Student: The target is a death-on-curing family toxin from a type II toxin-antitoxin system of the Bacteroidota/Chlorobiota group, and the binder is a nanobody.

Target sequence: MSRRRREPTWLTVTQAMVLHAETLGLFGGKSGLRDKGLLESAIARPQQIFGYEEDVSLFDLAAGYCYGLCRNHPFVDGNKRTGVLLIRAFLFMNGFSFVPVEAETVTMIEMVASDEITEASLSEWIEQSSKKRGSKKR

Starting nanobody: QVQLQESGGGLVQPGGSLRLSCAASGSISSLTKVGWYRQAPGKQREPVAISKLSGGLEYAEPVKGRFTISRDNAQNKVYLQMNSLKPEDTAVYYCWLLDLSSSSESWGQGTQVTVSS

Predicted complex (target, then binder):
């Protein structure tokens, strides 16, 4: 009776906070969480997409993390960079390396923040920028 | 928990060099943040060099240009090359690791570096 195929490994709010701290640096960064509820909503979004839609890819879910974080803007600063790190971490935990061209990344994330790109187009770019790691998964 | 073990400390004259090594018991990956901290007598532990998840390197101002952090993910090792050492660099140096996958932090036991004539 299960309709679910393979459930990915999900990011947690704690992991998102660690990734956000990465954007600030240890020596001089200052920024805080502006709205915890917006962060929780952004991190929950890919699990909701997975639950409601049967044919979503890992790249769709990675786009969900990045799009949700950039649009919800839960941190004072570092939301765009955190969005990119969410993509990388999610895909790595699910067997893929995210290896985009740096200049493309800047362009894509600015377009996400300004609502100039769809989530589906972001997903396609993520897939094109990703490589599978190893031959078998557990 | 990843376990960390430092080596390479010792006594060195001012202007000399040392290379610290840190062996990790678990995998070091692109989701592993690594670094070196130090603690001088009577002072608080402070960051020295950090290899960020994003690939960037950060250094404390007093060591910038003299110290170089590097990592070898294939061998699960982290290094700190310390050149042009000064008496002010005398401290216990700690390897540090943050594994995003487990959200856990690990510290080595520390290795003594003494810069003295």
């Amino acid at each position: 009776m299960s309709r679910r195929r393979r459930e990915p490994t999900w990011l947690t709010v704690t992991q998102a906070m660690v990734l956000h701290a990465e954007t600030l640096g240890l020596f001089g960064g200052k920024s805080g969480l502006r709205d915890k509820g917006l962060l929780e909503s952004a991190i929950a979004r890919p699990q909701q997409i997975f639950g409601y839609e049967e044919d979503v890819s890992l790249f769709d879910l990675a786009a969900g993390y990045c799009y949700g974080l950039c649009r919800n803007h839960p941190f004072v600063d570092g939301n765009k960079r955190t969005g990119v790190l969410l993509i990388r971490a999610f895909l790595f935990m699910n067997g893929f390396s995210f290896v985009p061209v740096e200049a493309e990344t800047v362009t894509m994330i600015e377009m996400v923040a300004s609502d100039e790109i769809t989530e589906a187009s972001l997903s396609e770019w993520i897939e094109q920028s990703s490589k599978k790691r190893g031959s078998k998964k557990r | 928990q990843v376990q960390l073990q430092e080596s390479g400390g010792g006594l060195v004259q001012p202007g000399g060099s040392l290379r610290l090594s840190c062996a990790a018991s678990g995998s070091i990956s692109s989701l592993t943040k690594v670094g070196w901290y130090r603690q001088a007598p009577g002072k608080q532990r402070e960051p020295v060099a950090i290899s960020k998840l994003s690939g960037g390197l950060e250094y404390a101002e007093p060591v910038k240009g003299r110290f170089t952090i590097s990592r070898d993910n294939a061998q699960n090792k982290v290094y700190l090359q310390m050149n042009s050492l000064k008496p002010e660099d005398t401290a216990v140096y700690y390897c540090w690791l943050l594994d995003l996958s487990s959200s856990s932090e690990s510290w080595g036991q520390g290795t003594q570096v003494t810069v003295s004539s």

Where is the binding site?

Tutor: It is mostly helical, drawing on target residues between Leu11 and Phe27 and between Leu85 and Met93. The structures and changes in binding here are all predicted rather than measured. Numbering is sequential along each chain, with no antibody scheme.

Student: Each trial mutates the best design so far, initially the starting nanobody. What does Tyr59→Phe do?

Tutor: The predicted effect is neutral, so it is not kept. Either ring at this CDR2 position only grazes the target's Phe27, which suggests the hydroxyl contributes little.

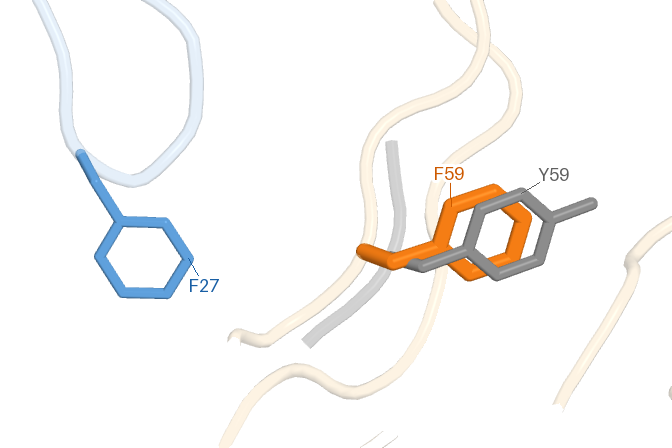
Tyr59→Phe beside target Phe27, with the old side chain gray, the new one orange and target residues blue. Dashes in these pictures mark polar contacts in a single prediction; the text counts only contacts that most of the models share.

Student: What about Ser29→Leu in CDR1?

Tutor: Its predicted effect is strongly negative. Serine rests against the target's Phe92, while the leucine variant cannot be placed reliably. A larger side chain may not fit, even beside a hydrophobic partner.

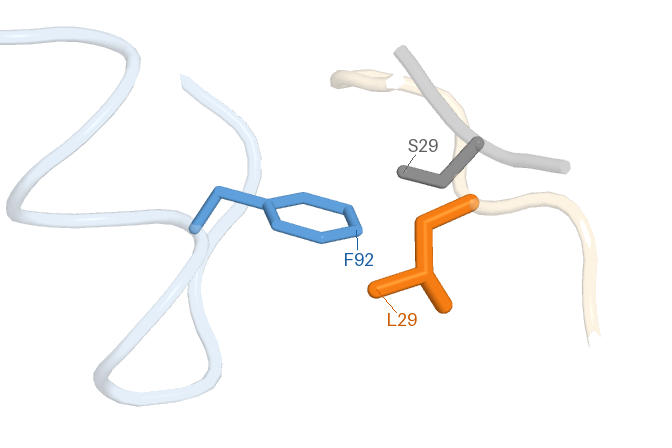
Ser29→Leu beside target Phe92.

Student: And Lys52→Asn, Leu53→Val and Tyr59→Lys together?

Tutor: These CDR2 mutations have a negative predicted effect. Originally, Lys52 and Leu53 lie against the target's Glu22, and Leu53 makes backbone hydrogen bonds to target Glu22 and Arg88. Shorter side chains may lose that packing, but the variant's pose is uncertain and no single mutation can be blamed.

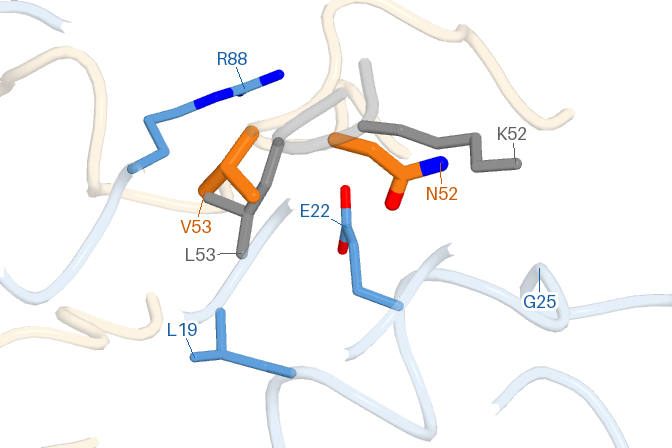
Leu53→Val and Lys52→Asn with target Leu19, Glu22, Gly25 and Arg88.

Student: How does Lys52→Tyr fare?

Tutor: The predicted effect is negative, and no dependable pose emerges. A flexible, positively charged lysine plausibly suits the target's acidic Glu22 better than a neutral ring does.

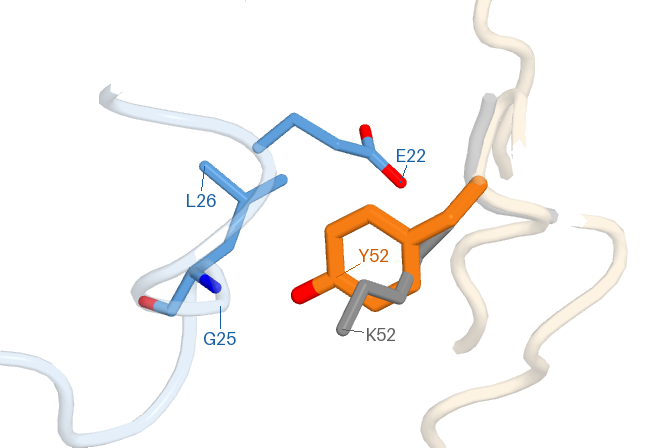
Lys52→Tyr overlaid on the earlier pose, with target Glu22, Gly25 and Leu26.

Student: What happens with Leu53→Phe, Leu98→Lys and Ser103→Gly?

Tutor: Together they have a large negative predicted effect. In the starting CDR3, Leu98 contacts the target's Val18, and Ser103 skims its Thr14 and Gln15. A charge beside valine could be costly, and glycine could loosen the loop, but there is no trustworthy pose to support either idea.

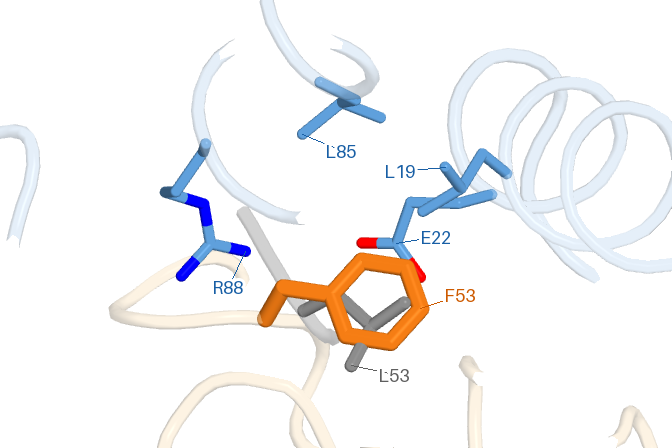
Leu53→Phe overlaid on the earlier pose, with target Leu19, Glu22, Leu85 and Arg88.

Student: And Thr32→Asn, Leu53→Phe and Leu100→Ile?

Tutor: Predicted binding is about unchanged, so the starting design stays. Phe53 reaches the target's Leu19, Leu85, Arg88 and Ala89, keeping the backbone hydrogen bond to Glu22 but not to Arg88. Ile100 retains the backbone bond to target Gln15 and packing on Leu19, but loses packing on Gln15 and Val18. The binder's Lys33 also loses its salt bridge to target Glu22, and position 32 makes no steady contact either way. Gains and losses may cancel.

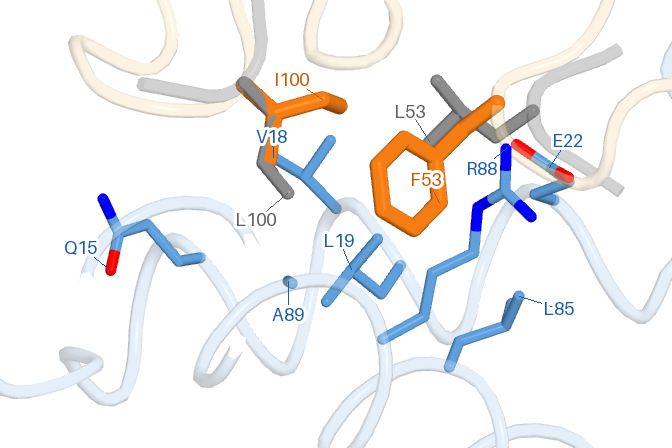
Leu53→Phe and Leu100→Ile with target Gln15, Val18, Leu19, Glu22, Leu85, Arg88 and Ala89.

Student: What does Ser29→Phe do?

Tutor: The predicted effect is strongly negative, with no reliable placement. Both leucine and phenylalanine fare badly here, suggesting that the space beside the target's Phe92 suits a small, polar residue.

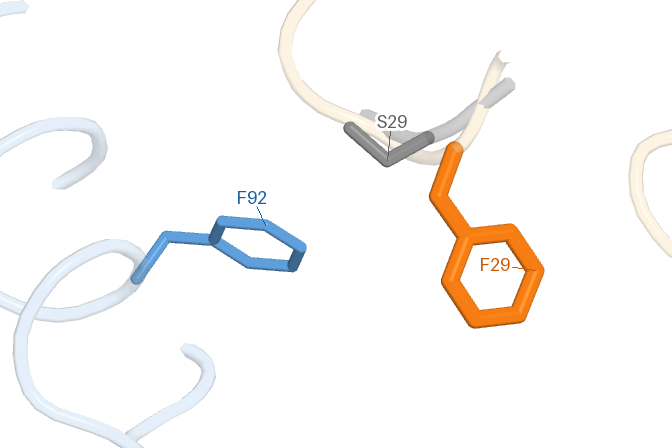
Ser29→Phe overlaid on the earlier pose, beside target Phe92.

Student: What about Ser54→Trp in CDR2?

Tutor: The predicted effect is positive, making this the best design so far. Serine's hydrogen bonds to target Glu22 give way to tryptophan packing against target Leu19, Arg88 and Ala89. The broad ring spans both helices, and the surface it buries probably outweighs the lost bonds.

Other binder contacts shift too. Ser30 replaces Ser29 against target Phe92, Lys33 gains packing on Glu22, Leu100 reaches Met93, and Leu31 leaves Ala89.

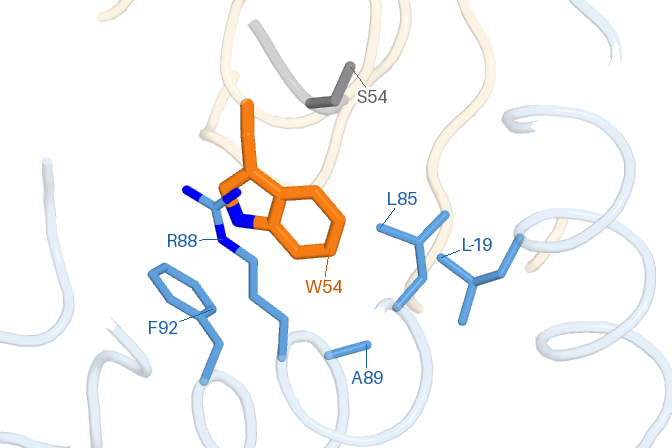
Ser54→Trp with the old binder overlaid on the new pose, near target Leu19, Leu85, Arg88, Ala89 and Phe92.

Student: How do Lys33→Asn, Trp54→Thr and Glu58→His fare?

Tutor: Their predicted effect is strongly negative, and the pose is unresolved. Asparagine cannot form Lys33's salt bridge to target Glu22, and threonine lacks tryptophan's reach. Histidine may disturb Glu58's packing on target Gly25 and Leu26 and its hydrogen bond to the Leu26 backbone. The trial cannot separate these costs.

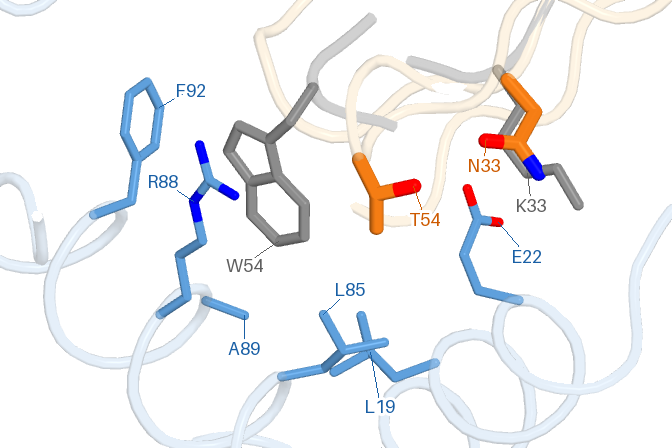
Trp54→Thr and Lys33→Asn overlaid on the earlier pose, with target Leu19, Glu22, Leu85, Arg88, Ala89 and Phe92.

Student: And Leu100→Phe in CDR3?

Tutor: It has a positive predicted effect and is carried forward with Trp54. Phenylalanine keeps leucine's contacts with target Gln15, Val18, Leu19 and Met93, including the backbone hydrogen bond to Gln15, and adds Leu11 and Ala89. It seems to fill this mostly hydrophobic pocket more completely. The gain comes despite binder Leu31 losing contact with Met93 and Leu53 losing its backbone bond to Glu22.

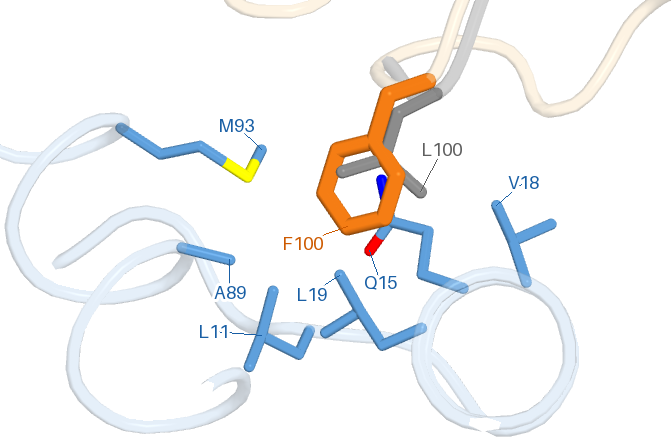
Leu100→Phe among target Leu11, Gln15, Val18, Leu19, Ala89 and Met93.

Student: What happens with Ile50→Tyr, Leu53→Phe and Tyr59→Phe?

Tutor: The predicted effect is positive, and all three are kept. Phe53 still lies against target Glu22, regains the backbone bond to it and adds packing on Val18. Tyr50 contacts target Leu26 as isoleucine does, while Phe59 only brushes Leu26 and Phe27. Elsewhere, the binder's Phe100 loses its backbone bond to Gln15. Phe53 shows the clearest new contacts, but it is never tested alone, so the credit belongs to the set.

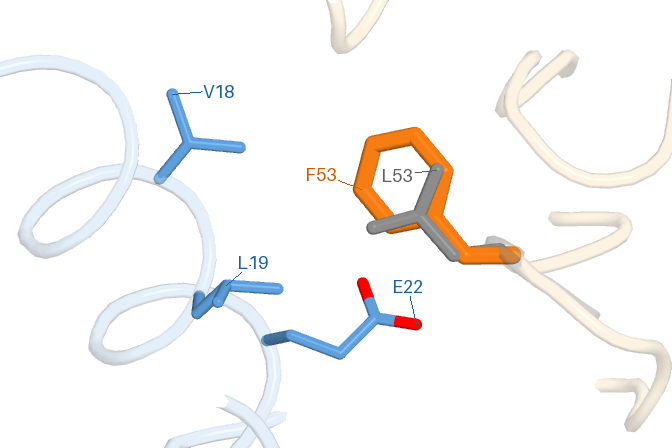
Leu53→Phe with target Val18, Leu19 and Glu22.

Student: What does Phe100→Ile do?

Tutor: A large negative effect is predicted. Isoleucine recovers the backbone hydrogen bond to target Gln15 but packs only against Val18 and Leu19, giving up the ring's packing on Leu11, Gln15, Ala89 and Met93. Filling the pocket apparently matters more than that bond.

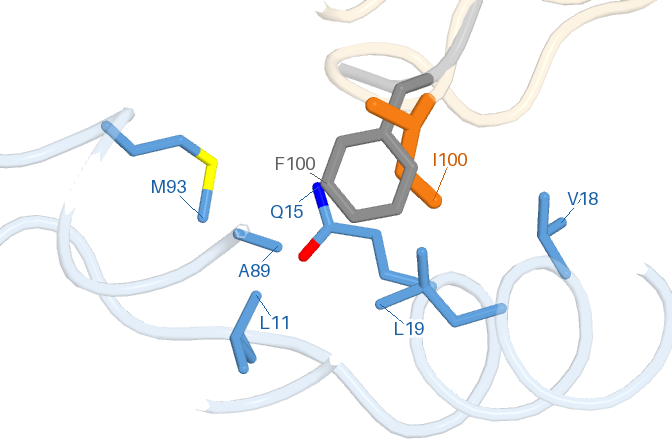
Phe100→Ile among target Leu11, Gln15, Val18, Leu19, Ala89 and Met93.

Student: And Phe100→Tyr?

Tutor: Here too the predicted effect is strongly negative. Tyrosine adds only a hydroxyl, yet no convincing pose remains. The pocket around the target's Leu11, Ala89 and Met93 may lack room for that group, or a hydrogen-bond partner to offset burying it.

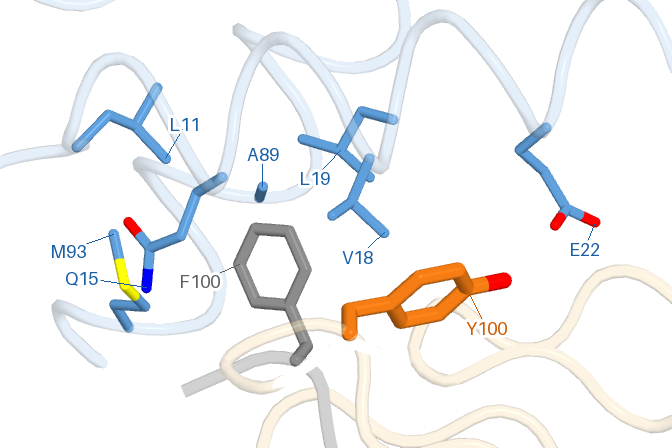
Phe100→Tyr with target Leu11, Gln15, Val18, Leu19, Glu22, Ala89 and Met93.

Student: What about Tyr50→Arg, Phe53→Tyr and Phe100→Lys?

Tutor: The combination's predicted effect is strongly negative, and its placement is uncertain. It introduces charges where the binder meets target Leu26 and the hydrophobic pocket, plus a hydroxyl on the ring beside Val18. Burying lysine is a plausible cost, though any of the three could contribute.

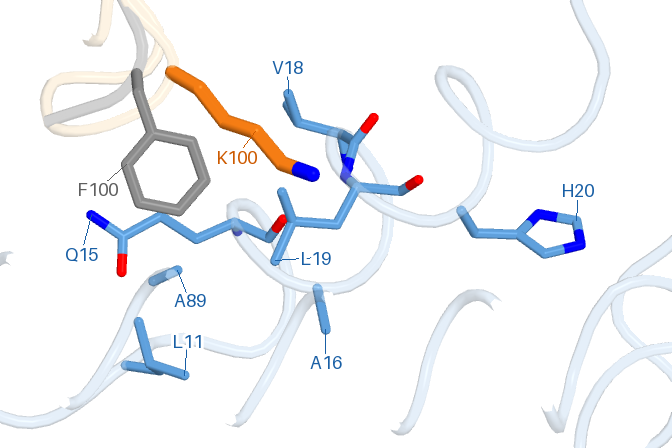
Phe100→Lys overlaid on the earlier pose, with target Leu11, Gln15, Ala16, Val18, Leu19, His20 and Ala89.

Student: How does Phe59→Leu fare?

Tutor: The predicted effect is neutral, so Phe59 stays. Leucine just grazes target Leu26, and losing the faint contact with Phe27 seems to matter little at this edge of the interface.

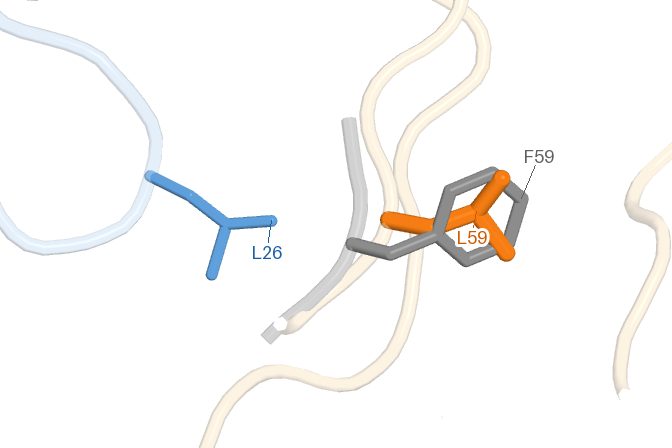
Phe59→Leu beside target Leu26.

Student: Which design is best overall?

Tutor: The one carrying Ile50→Tyr, Leu53→Phe, Ser54→Trp, Tyr59→Phe and Leu100→Phe. Its predicted binding is far better than the starting nanobody's, and its interface is confidently modelled.

Final sequence: QVQLQESGGGLVQPGGSLRLSCAASGSISSLTKVGWYRQAPGKQREPVAYSKFWGGLEFAEPVKGRFTISRDNAQNKVYLQMNSLKPEDTAVYYCWLLDFSSSSESWGQGTQVTVSS

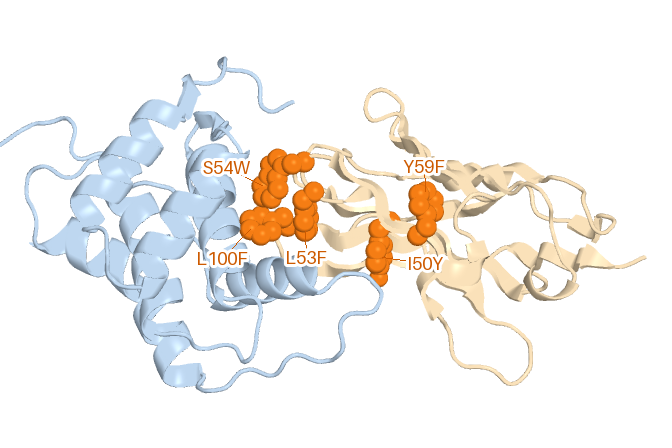
The final complex, with the target pale blue, the binder pale orange and the mutated side chains as orange spheres.

Student: So what does this target want from a binder?

Tutor: The predictions favor aromatic side chains against its helices, most clearly Phe100 in the pocket lined by target Leu11, Val18, Leu19, Ala89 and Met93, and Trp54 across target Leu19, Arg88 and Ala89. The binder's Tyr50, Phe53 and Phe59 are favored as a group, although position 59 tolerates tyrosine or leucine.

They also favor keeping Lys52 beside target Glu22 and, less certainly, Lys33's salt bridge to it, Glu58 at the target's Leu26 backbone and Leu98 against its Val18. They argue against bulky hydrophobic residues at binder position 29 and, at position 100, against replacing the nonpolar ring with something smaller, hydroxylated or, probably, charged.